# Variants of a minibinder against a hemerythrin-like domain-containing protein

The target is a hemerythrin-like domain-containing protein.

Target sequence: MTERETTRLIAWATELRRAHVRLRQALAVVRDGLHGGQQDPLLGRELLLYCHGFCTALDRHHQGEDRRLFPAIEAAYPDLAPVLRRLEQDHTMIANLLDGLRTASASTSDAEELEQHLDGIAAIMESHFRYEERQLLTVLETLQLDAAVAEVLGPL

Starting binder sequence: GPRAALGGAQQLYGALRGRFTRDHQERVELFLAQYERVVERYESDPEHAEALQEKLDAMIFLLNVFLRDVLGIPYEDIKAEFERLAQ

Modelled complex:
């Protein structure tokens, strides 16, 4: 087997699971940053960096899915169209929640408000990831899509 | 390792500091100080090294996304420059 053949046979199921693990870990860092800022106000100022990075990463992940992954899935598996439409609706809901978090973190919002935003995002993101994995991982094991992982799933 | 990644990030930030607003400079500098404290815990607590490594990896990921977004630099350019400076 050659390195070129391995590179062109991207295991999209593995890459999706890896992206979701990375995003879960990133959210944990954001929530840790909130708690650190509550205990030491000087450290709380770094929270804006964490929130910015997380919001950007999750948005780009979903944009790549909407733009590249889901059309490829739908072309190969047209019967999944309703699942993909539901996932895209989740992405719109999550994007709205992320806009709320960006706004709250950029203003001088109190820690309770930020925690409520993060709790809501965490619950919705986890439910969305589990549903997506249940519906798509098997299909992704054999999906043929010749594109860069970062273009499809975001730079994770 | 995590100490080398910190050194690379410090060098990269030092080279790029003038491109940030004052507010962004303060955030990155506080991030780097916190990152170093976690590296120190990683180095002194082998019982929890795996969990601390995961946290350090996520922190670097978030820093890279922030820097790319703020500076408008493609992810590949920041990663390559970071790796070069970490040599």

All structures and binding effects here are model predictions, and experiments might show otherwise.

## Binder Leu62 to Ile

The predicted effect of Leu62 to Ile, in helix 3, is neutral for binding. Leucine rests against target Ala26, Val29, Tyr50, Gly53 and Phe54. Isoleucine loses Gly53 and Phe54, while binder Phe61 gains target Pro155 and binder Val65 gains target Ala57. These shifts may offset one another. The starting design remains the incumbent, the best design so far and the basis for the next variant.

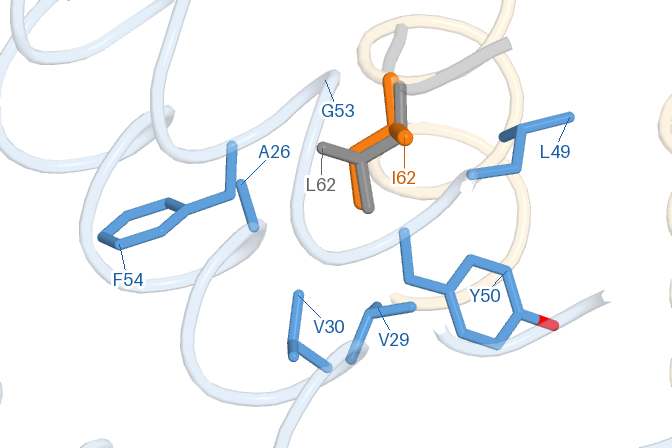
Leu62 to Ile, with the old side chain gray, the new one orange and target residues, including Ala26, Val29 and Tyr50, blue. The close-ups each come from a single predicted structure, whose polar contacts are dashed; the text counts only contacts that most of the models share.

## Binder Arg27 to Gln

The Arg27 to Gln variant looks like a large improvement in predicted binding. In helix 2, arginine lies against target Leu48, whereas glutamine only grazes target Leu48 and Leu49. The contacts do not explain the gain, though removing a positive charge near target Arg45 may help. This variant becomes the incumbent.

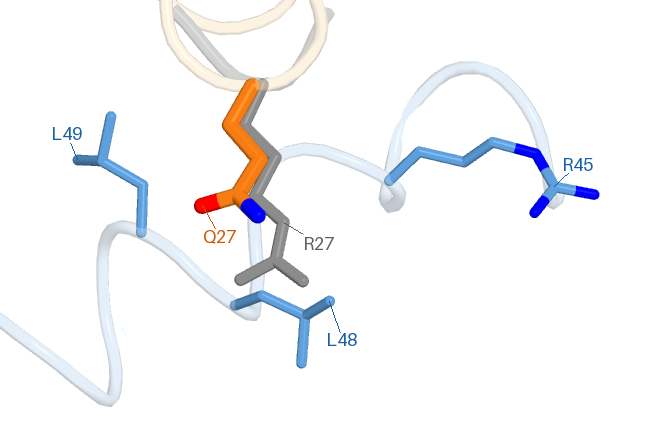
Arg27 to Gln, with target Arg45, Leu48 and Leu49.

## Binder Phe66 to Met

Phe66 to Met seems to hurt predicted binding severely. The ring, on helix 3, contacts target Leu49 and His52, and with methionine the binder cannot be placed reliably. A flexible chain may be a poor substitute for a flat aromatic face here.

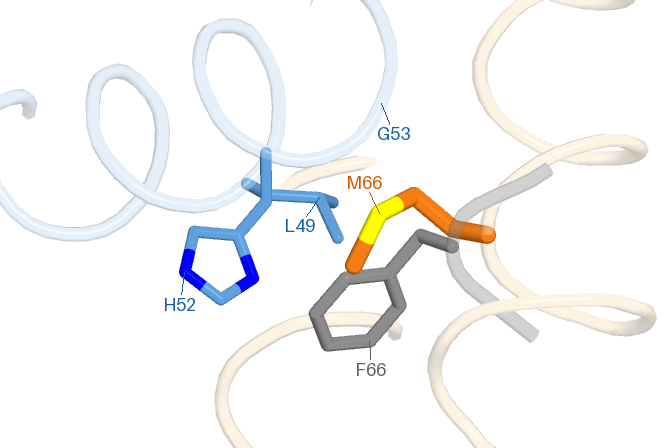
Phe66 to Met, with target Leu49, His52 and Gly53.

## Binder Met59 to Val

Following Met59 to Val, the complex shows greatly impaired binding in the model. Methionine reaches from helix 3 to target Val29, while the valine variant yields no dependable bound structure. Valine is shorter and less suited to helices, and either property could contribute.

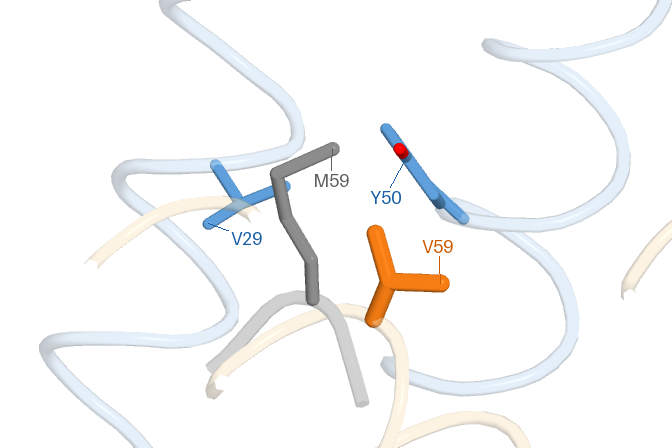
Met59 to Val, with target Val29 and Tyr50.

## Binder Phe61 to Ser

Predicted affinity for Phe61 to Ser declines steeply from the incumbent. From helix 3, phenylalanine spans target Arg22, Ala26, Ala57 and Leu156, while serine only brushes Leu156. Binder Val65 picks up target Pro155, apparently too little to replace the surface the ring covers.

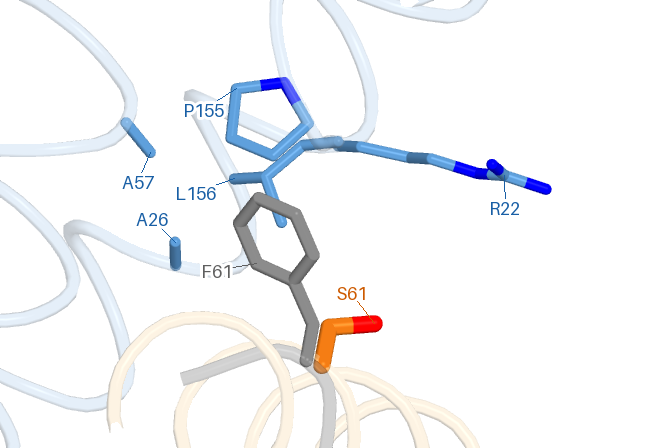
Phe61 to Ser, with target Arg22, Ala26, Ala57 and Leu156.

## Binder Gln34 to Tyr

Gln34 to Tyr is predicted to make the binder hold the target far less tightly. This helix 2 position trades target Glu46 for Leu43. Binder Phe31 gains a backbone hydrogen bond with target Glu46 and binder Arg37 a salt bridge with target Asp40, but binder Phe61 loses target Arg22. The bulky ring may shift the binder in a way the new polar contacts cannot repay.

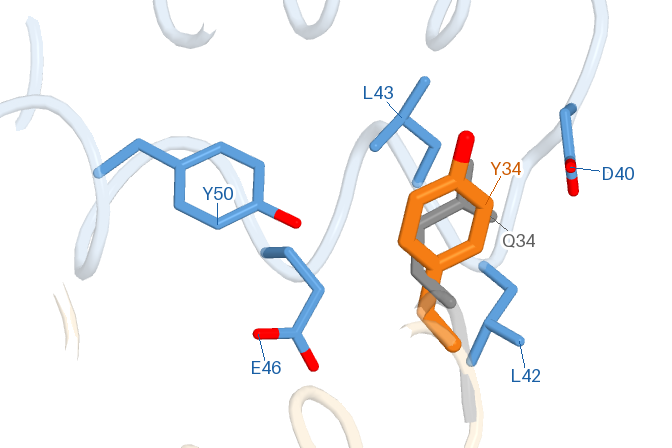
Gln34 to Tyr, with target Asp40, Leu43 and Glu46.

## Binder Phe61 to Met

The computed effect of Phe61 to Met is unfavorable for binding. Methionine keeps target Ala57 and Leu156 but gives up Arg22 and Ala26. Elsewhere, binder Leu62 loses target Tyr50, and binder Asp69 gains a hydrogen bond to target Thr56. The penalty is milder than with serine, plausibly because methionine fills part of the ring's space.

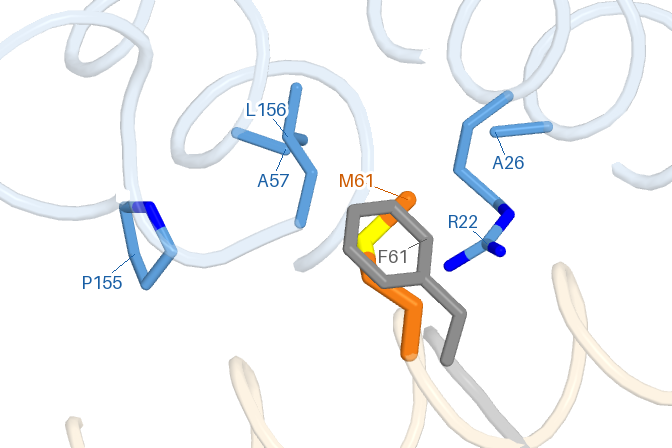
Phe61 to Met, with target Arg22, Ala26, Ala57 and Leu156.

## Binder Leu62 to Met

The Leu62 to Met variant looks like a step backward in modelled binding. Methionine touches the same target residues as leucine, but its surroundings rearrange. Binder Gln34 loses target Glu46, binder Ala58 moves from target Gln25 to Ala26, and binder Lys55 gains target Val29. Target Arg22 meets binder Glu54 in place of Phe61. The longer, unbranched chain may seat the helix less well.

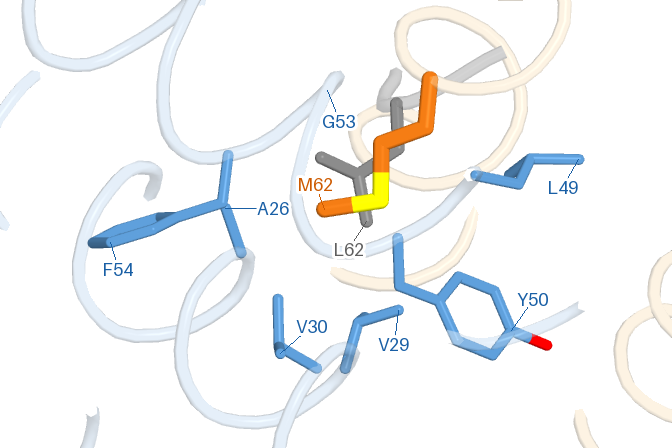
Leu62 to Met, with target Ala26, Val29, Tyr50, Gly53 and Phe54.

## Binder Leu62 to Glu

Leu62 to Glu appears to damage predicted binding badly. Leucine occupies the largely nonpolar pocket around target Val29, Tyr50 and Phe54, and with glutamate no trustworthy arrangement of the complex emerges. The cost of burying an unpaired charge is a likely cause.

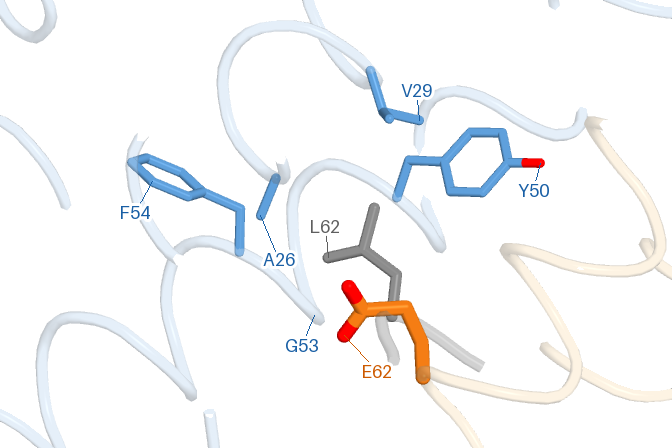
Leu62 to Glu, with target Ala26, Val29, Tyr50, Gly53 and Phe54.

## Binder Leu62 to Ser

After Leu62 to Ser, the complex shows much weaker computed binding. Of leucine's target partners, serine retains only Tyr50. Binder Lys55, Ala58 and Met59 gain target Val29, Ala26 and Tyr50, respectively, while binder Gln34, Ala58 and Phe61 lose target Glu46, Gln25 and Arg22. A small polar side chain probably leaves the pocket underfilled.

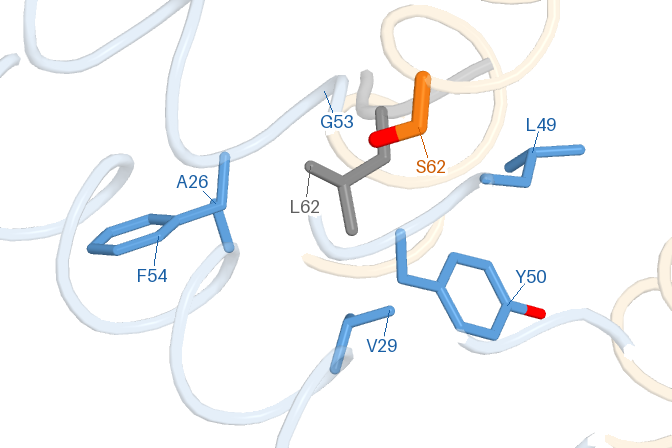
Leu62 to Ser, with target Ala26, Val29, Tyr50 and Phe54.

## Binder Phe61 to Glu

Expected affinity for Phe61 to Glu falls below that of the incumbent. Glutamate keeps target Leu156 but loses Arg22, Ala26 and Ala57, and binder Val65 gains target Pro155. Like methionine, it costs less than serine, which suggests that side-chain size matters here and that charge is less disruptive than at binder position 62.

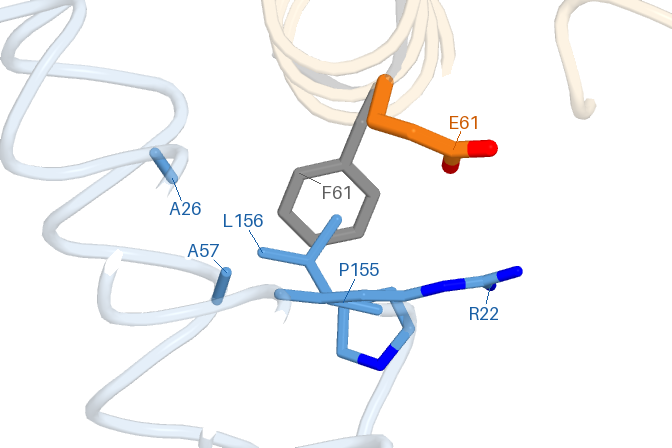
Phe61 to Glu, with target Arg22, Pro155 and Leu156.

## Binder Asp69 to Asn

Asp69 to Asn greatly loosens the binder's predicted hold on the target. In helix 3, aspartate forms a hydrogen bond to target His52 and a salt bridge with target Arg60. Asparagine makes neither and simply leans on target Thr56. Binder Arg68 no longer lies near the like charge of target Arg60, but the lost polar pairings seem to outweigh that relief.

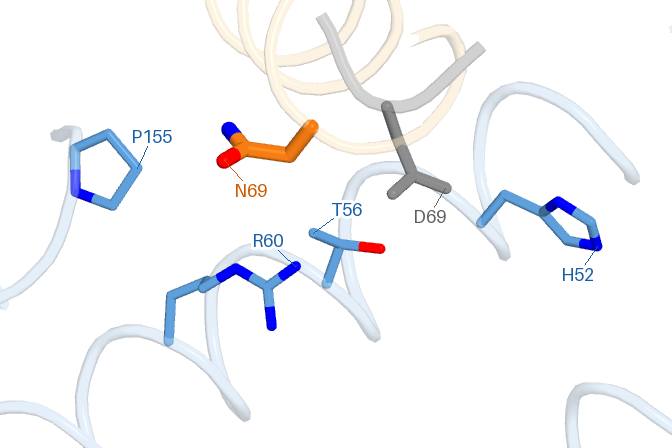
Asp69 to Asn, with target His52, Thr56 and Arg60.

## Binder Leu30 to Ala

The predicted effect of Leu30 to Ala is strongly favorable for binding. Leucine, in helix 2, contacts target Arg45, while alanine contacts both Arg45 and Glu46. Binder Phe61 and Val65 also gain target Pro155. The smaller, helix-favoring residue may let the binder settle closer. This variant, which retains Gln27, becomes the incumbent.

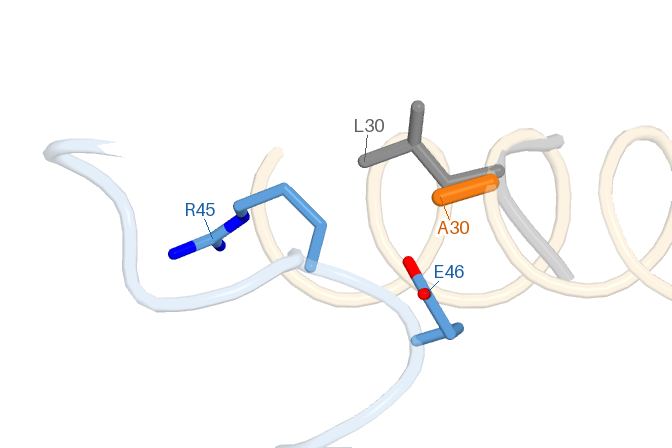
Leu30 to Ala, with target Arg45 and Glu46.

## Binder Glu54 to Thr

The Glu54 to Thr variant looks about even with the incumbent in predicted binding. Glutamate, in helix 3, scarcely reaches target Gln25, whereas threonine sits against it. The closer contact apparently adds little, and the replacement is not kept.

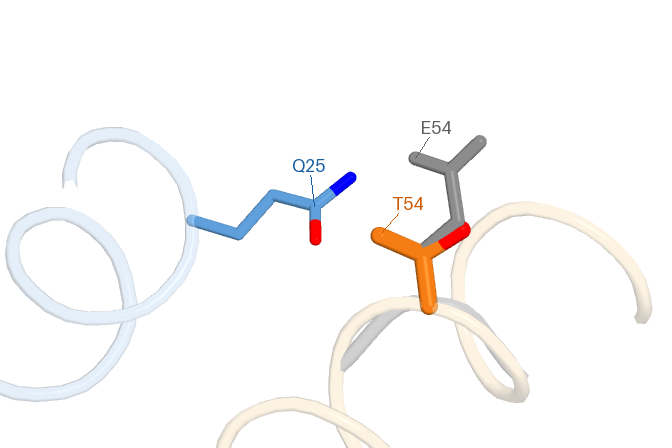
Glu54 to Thr, with target Gln25.

## Binder Arg68 to Ser

Arg68 to Ser seems to help modelled binding. In the incumbent, this helix 3 arginine has no stable target partner, whereas serine forms a hydrogen bond to target Arg60. Binder Asp69, Tyr75 and Glu76 also gain packing against target His52, Leu156 and Ala150, respectively. Both the new bond and the removal of a positive charge near target Arg60 may contribute. This variant becomes the incumbent.

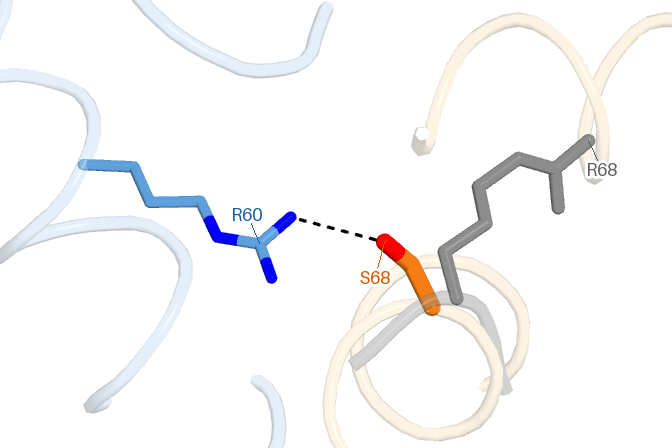
Arg68 to Ser, with target Arg60.

## Binder Glu54 to Phe

Following Glu54 to Phe, the complex shows essentially unchanged predicted binding. Like glutamate, the ring only skims target Gln25. Together with the threonine result, this suggests a tolerant position at the rim of the interface. The incumbent keeps Glu54.

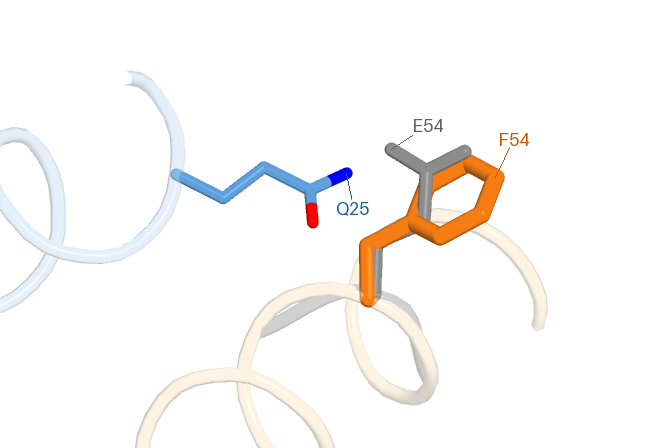
Glu54 to Phe, with target Gln25.

## The resulting design

The best design overall combines Arg27 to Gln, Leu30 to Ala and Arg68 to Ser. It ranks far above the starting design in predicted binding, and its interface is modelled with confidence.

Final binder sequence: GPRAALGGAQQLYGALRGRFTRDHQEQVEAFLAQYERVVERYESDPEHAEALQEKLDAMIFLLNVFLSDVLGIPYEDIKAEFERLAQ

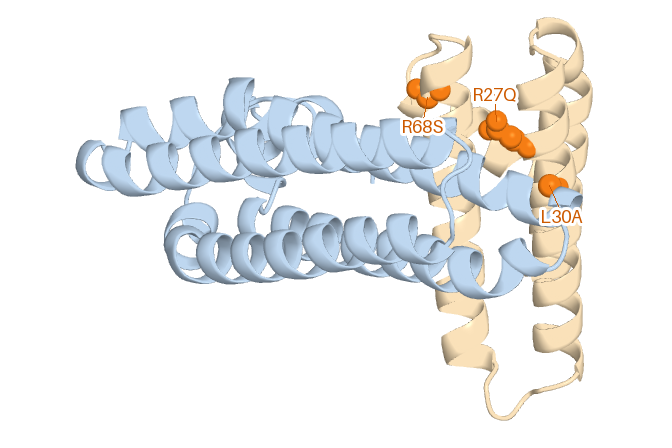
The whole final complex, with the target pale blue, the binder pale orange and the side chains that differ from the start as orange spheres.

## What the predictions favor

The predictions favor a well-fitted nonpolar core on binder helix 3. Position 62 suits a branched aliphatic residue, leucine or isoleucine, against target Ala26, Val29 and Tyr50. Phenylalanine is preferred at binder position 61, reaching from target Arg22 to Leu156, and at binder position 66, against target Leu49 and His52. At binder position 59, methionine fares much better than valine.

Beside this core, target Arg60 favors a negative charge or a hydrogen-bond acceptor, supplied by binder Asp69 and Ser68. On binder helix 2, facing target Arg45, Glu46 and Leu48, the preferred side chains are uncharged and modest in size: Gln27, Ala30 and Gln34. Binder position 54 accepts acidic, small polar and aromatic residues about equally.

The predictions argue against shrinking the binder's core residues, exchanging Phe61, Leu62 or Phe66 for flexible methionine, putting a negative charge at position 61 or 62, or neutralizing Asp69. They also disfavor bulk at binder positions 30 and 34, and arginine at positions 27 and 68, near the target's own arginines.